# Reshaping a minibinder's interface with a monooxygenase

The target was a monooxygenase from Actinomycetes, or possibly one domain of it: MSAASFRVLLKMTVNPGMADGFIQAWAEHSSVVGEHPANRGHSLASSTEEDDVFYIVSDWTSEREFREFEDSPAHLEHRARLHPFRSSGSIAFLELVAEAPAAGAARSRA

The starting design was a 75-residue minibinder: MSEEYRRYLEAGDGDEEKLEAFARMLLATLKSLNRGQDSTGSRAAYAEMHAREVSALEAYREAIRKIRAIREARQ

Predicted starting complex, target first:
Amino acid sequence: MSAASFRVLLKMTVNPGMADGFIQAWAEHSSVVGEHPANRGHSLASSTEEDDVFYIVSDWTSEREFREFEDSPAHLEHRARLHPFRSSGSIAFLELVAEAPAAGAARSRA
Amino acid sequence: MSEEYRRYLEAGDGDEEKLEAFARMLLATLKSLNRGQDSTGSRAAYAEMHAREVSALEAYREAIRKIRAIREARQ
């Protein structure tokens, strides 16, 4: 049962006029995260309420495995490719304590 | 990259052990900078940390390239 138990939530402001470039850079470099054996999800979302605000959510089998990845050169390089687009950041590290599936969960999880 | 990092690279040229120690220091610096970038709302502080990040990554890539060249020369 290698389900997700640990979530990283990163909020950032992207520099004005750079949102399209940021999205493209994220898409080009997201495989570093998503190909990791312990990764269980990696997504980018734009805020519907705050212009130029984005959230990255990544899900992991454990905090330990994420922290090992977090410290790796591959991850540090990946983040540095996105930093030119950003002007702020805040991060939360979360333990998933409960989850209720949606009616269409099988379709959305594939 | 900073002039200090360039001097470290020059001093470690041909010396795998020195280059490895320098690379480890740069990774630690990068981890510290990432922590700061994930906890700031200040645009100026964020940009300053990113400038330092760029310098450290350039030096890290160079250190790794030099280490690989030394290892390949031994094989």

The site combined a helical stretch of the target, from D71 to P84, with the R86 to G89 loop and the strand residues L10, S90 and I91. The binder faced it with helix 2, helix 3 and the loop between them. All structures and outcomes here were computed, and none was measured in a laboratory.

Each mutant was made from the incumbent, meaning the best design so far, and compared with it. Swaps always refer to the binder.

## 1. Y60K

As a result of Y60K, a great deal of predicted affinity was lost. In helix 3, the binder's Y60 had rested against target P73, and with lysine there the binder could not be placed reliably. Aromatic rings sit well against proline, so a flexible, charged chain was probably a poor substitute. The starting design remained the incumbent.

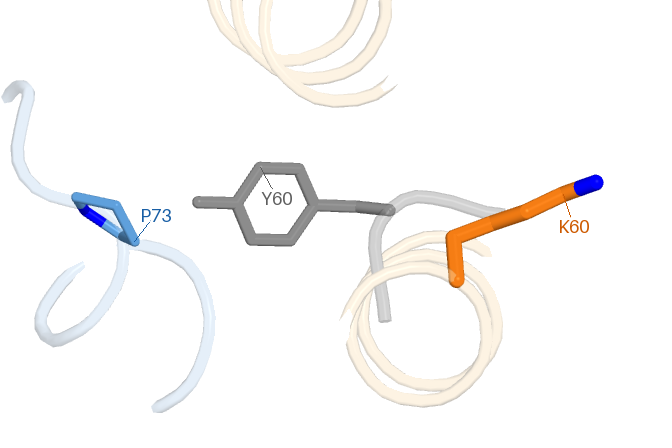
Y60K laid onto the earlier design's pose near target P73, with the old side chain gray, the new one orange and target residues blue. These views use one predicted model apiece and draw its polar contacts as dashes; the discussion ignores those that don't recur across predictions.

## 2. N34S

The thing to know about N34S is that it left the predicted interaction about the same. The asparagine, in helix 2, had lain against target R79 and hydrogen-bonded to it. Serine gave up the packing but bonded to R79 through both side chain and backbone, which may have evened the trade. The swap was not kept.

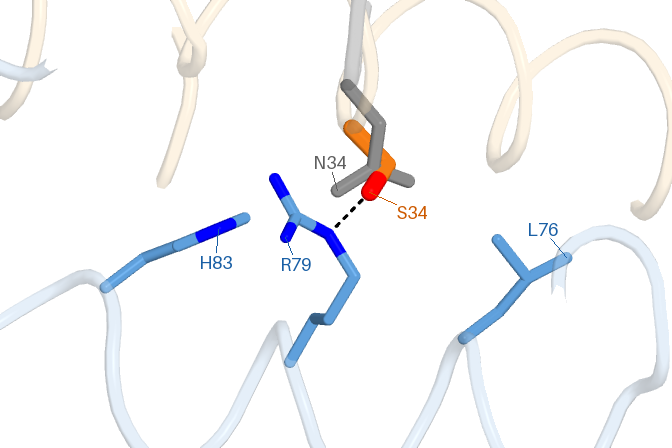
N34S beside target L76, R79 and H83.

## 3. N34D

Here N34D raised predicted binding. Aspartate, similar to asparagine in shape but negatively charged, formed a salt bridge with target R79 and packed against both R79 and L76. Next door, the binder's R35 gained salt bridges to target E70 and D71.

These pairings apparently outweighed the costs: binder D34 lay near the like-charged target E70, binder R35 lay near target R67, and binder L30 lost its packing against target L76. The N34D mutant became the incumbent.

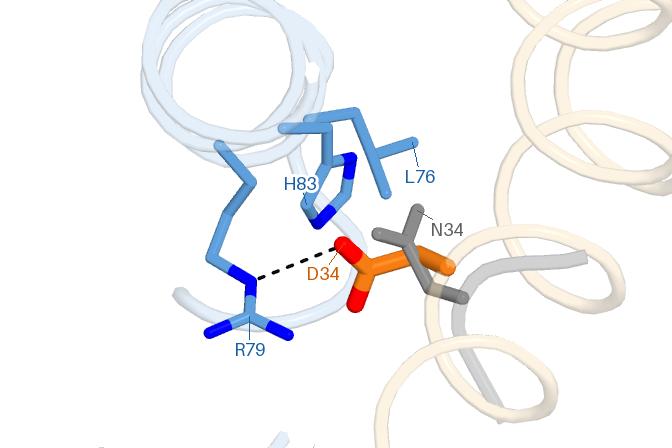
N34D with target L76, R79 and H83.

## 4. D34F

According to the structural model, D34F left binding essentially unaffected. Phenylalanine surrendered the salt bridge to target R79, but removed the charge near E70 and spread across target L76, R79 and H83. Other contacts shifted too, with binder L27 moving from target P73 to L76. Broader packing seemed able to stand in for charge pairing at this position, but D34 stayed.

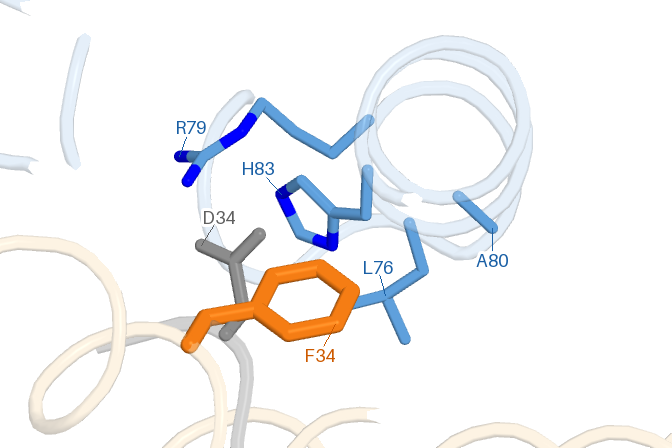
D34F among target L76, R79, A80 and H83.

## 5. R61N

The R61N mutant was classed as affinity-neutral in the prediction. The arginine, in helix 3, had formed a salt bridge with target E77 while sitting near the positive target R81. Asparagine made no lasting contact. Losing an attraction together with a repulsion may have cost little overall, and the incumbent kept R61.

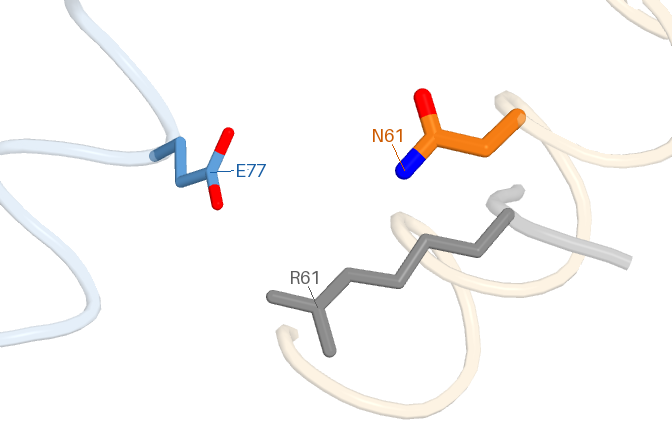
R61N opposite target E77.

## 6. Q37M

As a result of Q37M, predicted affinity toward the target was gained. The glutamine, in helix 2, had both packed against target H83 and hydrogen-bonded to it. Methionine kept the packing, along with a backbone hydrogen bond to target R86, but dropped the bond to H83. Binder R35 also lost its salt bridge to target D71.

No new contact explained the gain, though a pliable, nonpolar side chain may have fitted the histidine ring better. Q37M was carried forward with N34D.

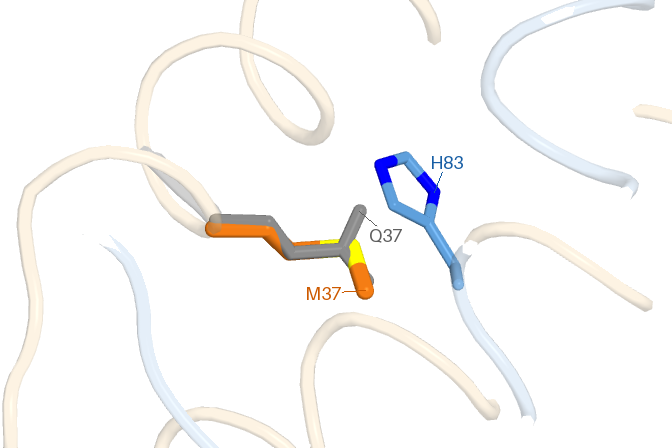
Q37M next to target H83.

## 7. D38V

D38V greatly weakened the modelled interaction. At the end of helix 2, the aspartate had formed salt bridges with target R79 and R86, packed against L10 and I91, and paired its backbone with that of target S90 and I91.

Valine retained only the packing. Backbone bonds from binder M37 to target R86 and from binder S39 to target G89 also disappeared, suggesting that the charged side chain had held this whole segment in register. The swap was discarded.

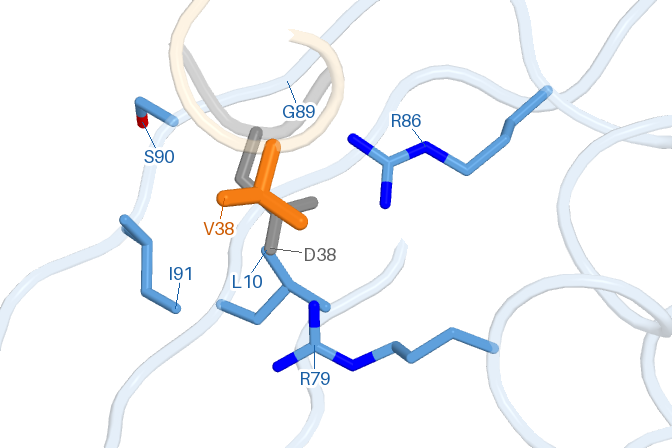
D38V with target L10, R79, R86, G89, S90 and I91.

## 8. D38Y

Here D38Y sharply lowered predicted binding. With tyrosine in place of the aspartate that had bridged target R79 and R86, no dependable bound arrangement emerged. A small neutral residue and a large one had now both fared badly, pointing to a need for compact negative charge. D38 stayed.

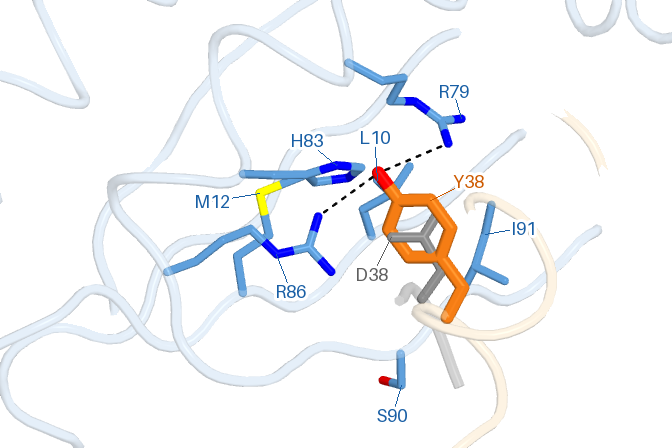
D38Y amid target L10, M12, R79, H83, R86 and I91.

## 9. A69E

According to the structural model, A69E made no real difference to binding. Neither alanine nor glutamate kept in contact with the target from this position late in helix 3, presumably because it lay outside the interface. Binder L57 picked up packing against target E77 without evident benefit, and the swap was dropped.

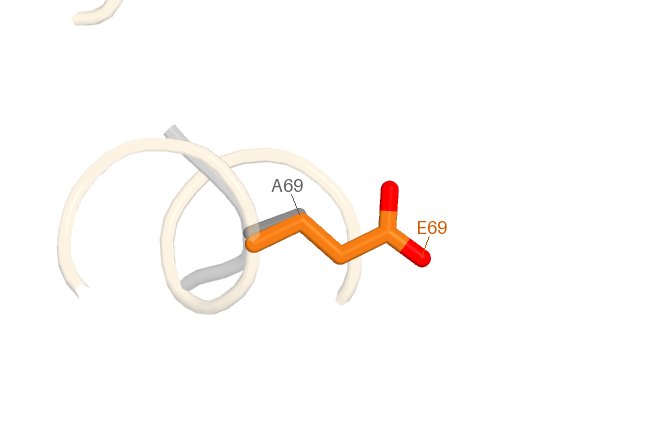
A69E, with no target residue near enough to draw.

## 10. E53H

For the E53H mutant, the computed classification was affinity-neutral. The glutamate, in helix 3, had packed against target A80 and H83 and hydrogen-bonded to the latter. Histidine kept only the packing against H83.

Meanwhile, binder D34 lost its salt bridge to target R79 but gained a hydrogen bond to target H83, and binder L30 regained its packing against target L76. This rearrangement may have compensated. E53 was retained.

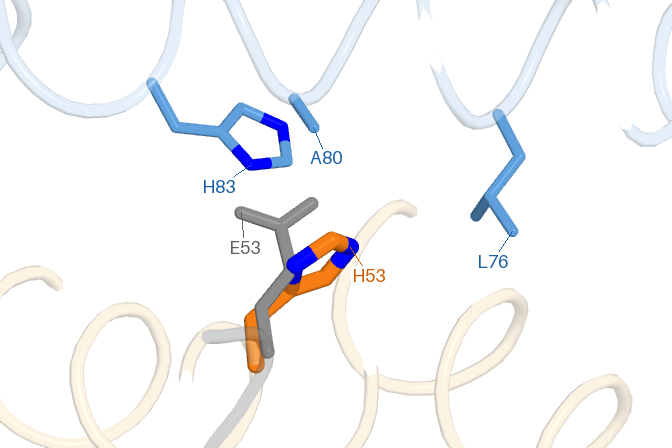
E53H near target L76, A80 and H83.

## 11. L30I

As a result of L30I, much of the predicted affinity was lost. The leucine, in helix 2, had only grazed target L76, yet the isoleucine mutant had no trustworthy placement on the target. So light a contact did not explain the loss. Isoleucine branches closer to the backbone and may have disturbed the binder's own helix packing. L30 stayed.

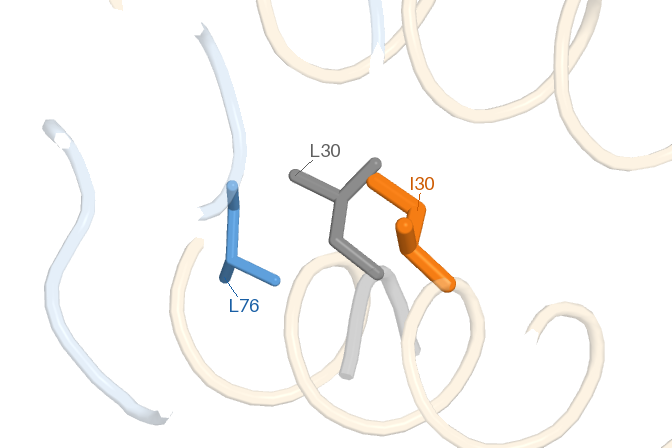
L30I laid onto the earlier design's pose beside target L76.

## 12. D34Y and R43P

The thing to know about D34Y with R43P is that the pair strengthened the predicted interaction. Tyrosine gave up the salt bridge to target R79, but packed across target L76, R79 and H83 and hydrogen-bonded to the backbone of L76. Early in helix 3, proline merely brushed target S87, as arginine had. Binder M37 gained a backbone bond to target G89, while binder L27 left target P73.

Tyrosine's hydroxyl offered a bond that phenylalanine could not, and proline may have stiffened the start of its helix. Neither swap was tested alone, so the credit could not be assigned. Both joined Q37M in the new incumbent.

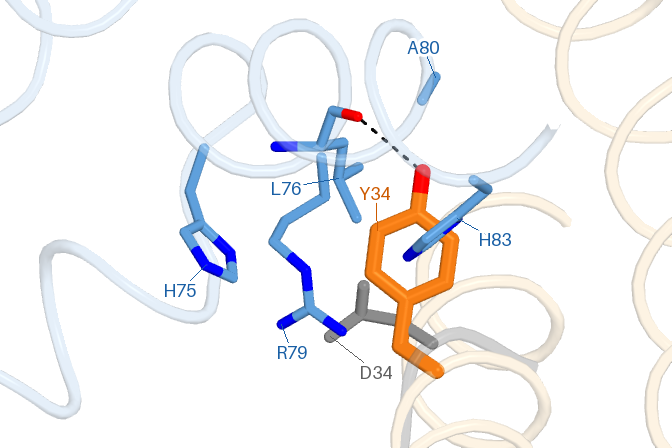
D34Y with target H75, L76, R79, A80 and H83.

## 13. Y46R

Here Y46R lowered predicted binding by a wide margin. The tyrosine, in helix 3, had lain along target R86, S87 and S88, hydrogen-bonding to R86 and to the backbone of target H83. Arginine only skimmed R86 and S87.

The effects reached helix 2, where binder K31 lost its salt bridge to target D71 and binder Y34 traded contacts with target H83 and the L76 backbone for E70. The ring at position 46 had probably helped seat the whole binder, and it was kept.

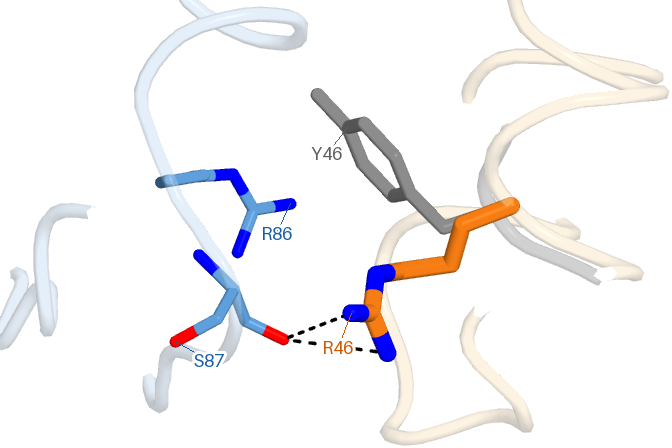
Y46R near target R86 and S87, with the old binder laid onto the new pose.

## 14. M37A

According to the structural model, M37A greatly decreased binding. Methionine had covered target H83 while its backbone bonded to target R86 and G89, and alanine left the binder's position uncertain. Since glutamine and methionine had both reached H83, side-chain length likely mattered even where the backbone supplied hydrogen bonds. M37 remained.

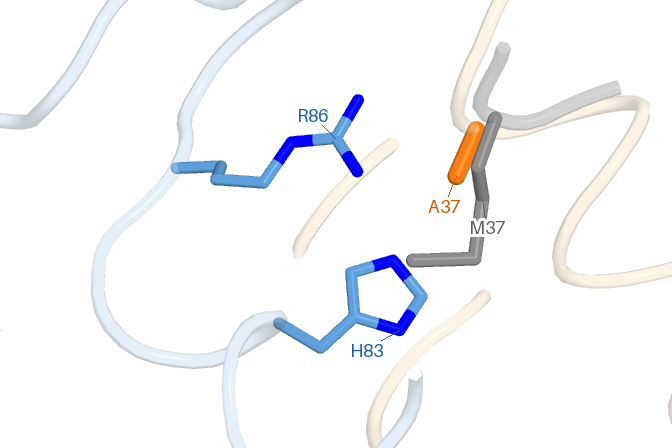
M37A beside target H83 and R86.

## 15. Y46L and H50N

The mutant combining Y46L and H50N was predicted to be strongly affinity-reducing. Leucine lacked tyrosine's hydrogen bonds and made only glancing contact with target R86, S87 and S88. One helical turn along, asparagine replaced histidine's packing against target H83 and P84 with a hydrogen bond to R86. Binder M37 also lost its backbone bonds to the target loop.

Removing both rings plausibly loosened helix 3's hold, though this mutant alone could not separate the swaps. Neither was kept.

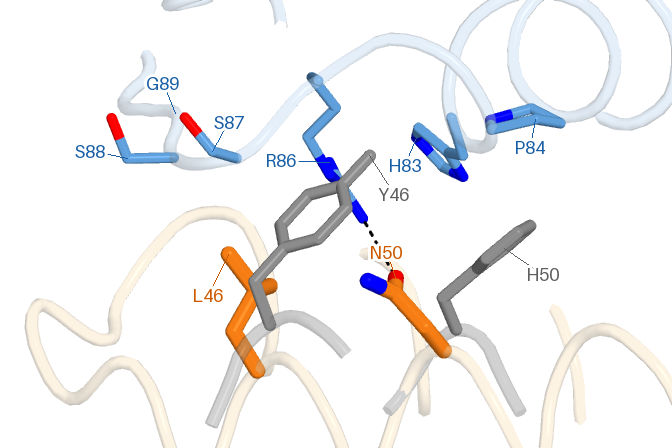
Y46L and H50N with target H83, P84 and R86 through G89.

## 16. Y46R and R61H

As a result of Y46R and R61H together, predicted affinity fell steeply. Arginine at position 46 packed only against target S87, without tyrosine's hydrogen bonds, while histidine at position 61 turned the salt bridge with target E77 into a hydrogen bond. Helix 2 changed contacts just as it had with Y46R alone, so that swap was probably enough to explain the loss. The incumbent stood.

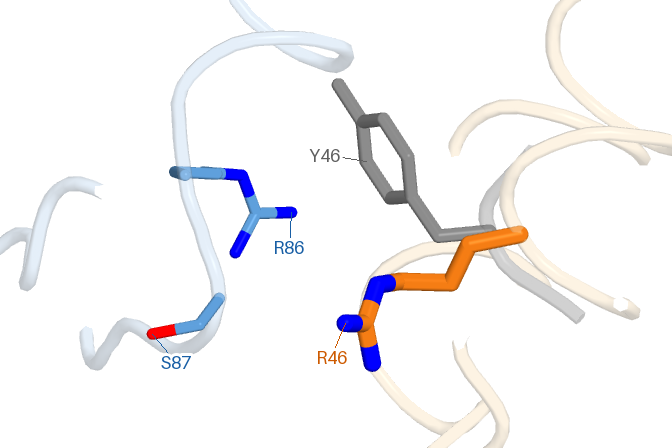
Y46R by target R86 and S87, with the old binder laid onto the new pose.

## 17. Y46L

On its own, Y46L greatly weakened the modelled interaction. Of tyrosine's contacts, leucine preserved only the packing against target S88, and binder M37 and S39 lost their backbone bonds to target G89. A large loss therefore did not require H50N. Hydrophobic bulk apparently could not replace a flat ring tipped with a hydroxyl, and Y46 stayed.

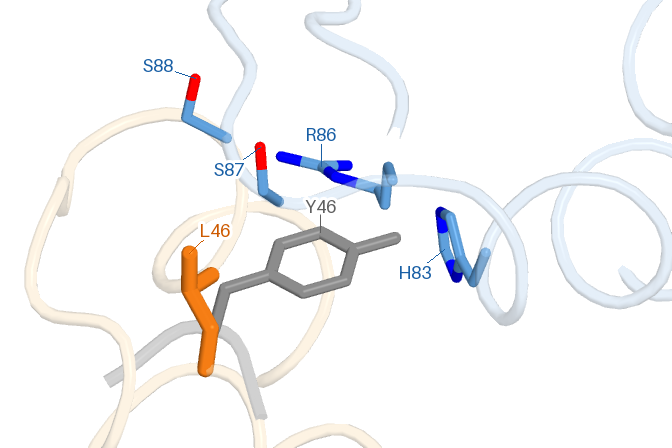
Y46L alongside target H83, R86, S87 and S88.

## 18. E53L

Here E53L severely lowered predicted binding. Glutamate had touched and hydrogen-bonded to target H83, whereas the leucine mutant yielded no convincing complex. Histidine had been tolerated in an earlier incumbent without making that bond, so the position may have needed polarity more than a particular charge or bond. The swap was rejected.

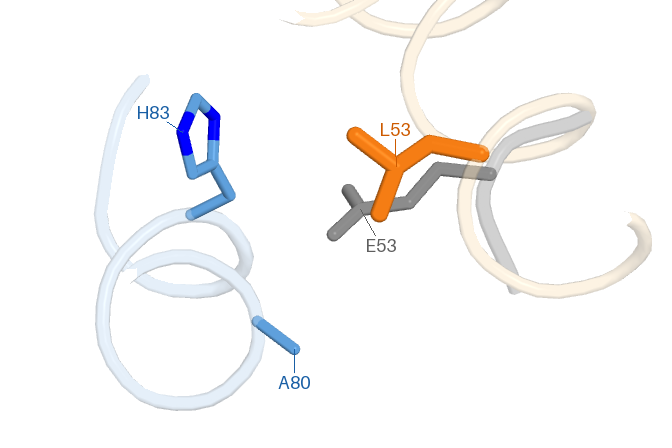
E53L facing target A80 and H83.

## 19. H50F

According to the structural model, H50F left binding about where it was. Phenylalanine lay against target H83 and P84 just as histidine had, suggesting that this position worked through its flat ring more than its polar atoms. The incumbent kept H50.

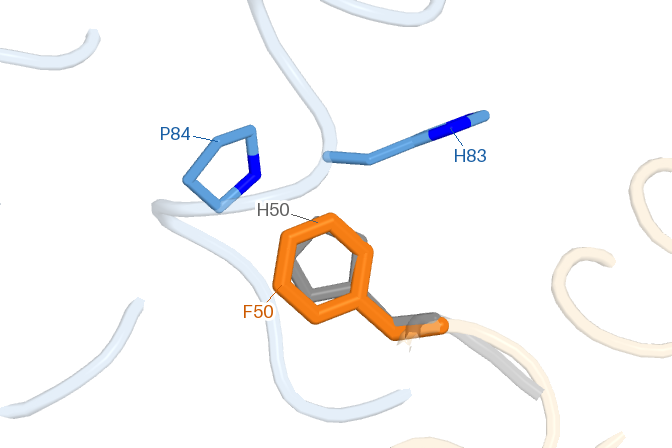
H50F with target H83 and P84.

## The resulting design

The best design overall was mutant 12: MSEEYRRYLEAGDGDEEKLEAFARMLLATLKSLYRGMDSTGSPAAYAEMHAREVSALEAYREAIRKIRAIREARQ

It carried N34Y (by way of aspartate), Q37M and R43P. Its predicted binding was far better than that of the start, and its interface was modelled with confidence.

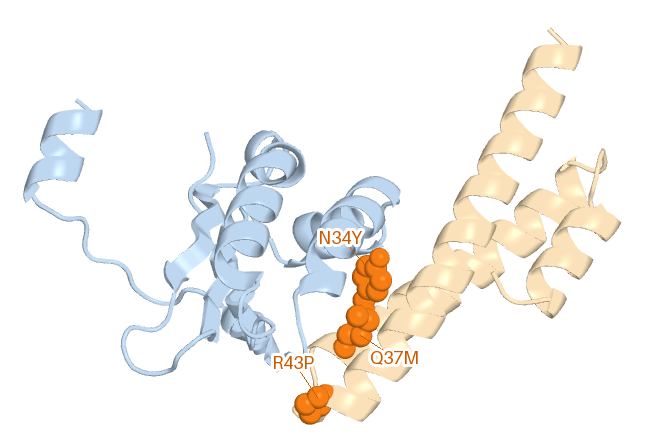
The whole final complex, with the target pale blue, the binder pale orange and side chains that differ from the start as orange spheres.

## What this target wants from a binder

The predictions favored a binder centered on target R79, H83 and the segment from R86 to I91. In the binder, that meant an aspartate at position 38 to pair with the target's arginines, with the backbone of residues 37 to 40 bonded to target G89 through I91. It also meant a tyrosine at position 46 to lie along the target loop and hydrogen-bond there.

Around target H83, they favored methionine's long side chain at binder position 37, a polar residue at 53, and either histidine or phenylalanine at 50. Binder position 34 accepted varied chemistry and did best as tyrosine accompanied by proline at 43, while single swaps at 61 and 69 mattered little.

The changes to avoid, by these predictions, were a hydrophobic or aromatic residue at binder position 38, arginine or leucine at 46, alanine at 37 and leucine at 53. L30I and Y60K were also strongly disfavored, so a residue with only modest target contact was not necessarily free to change.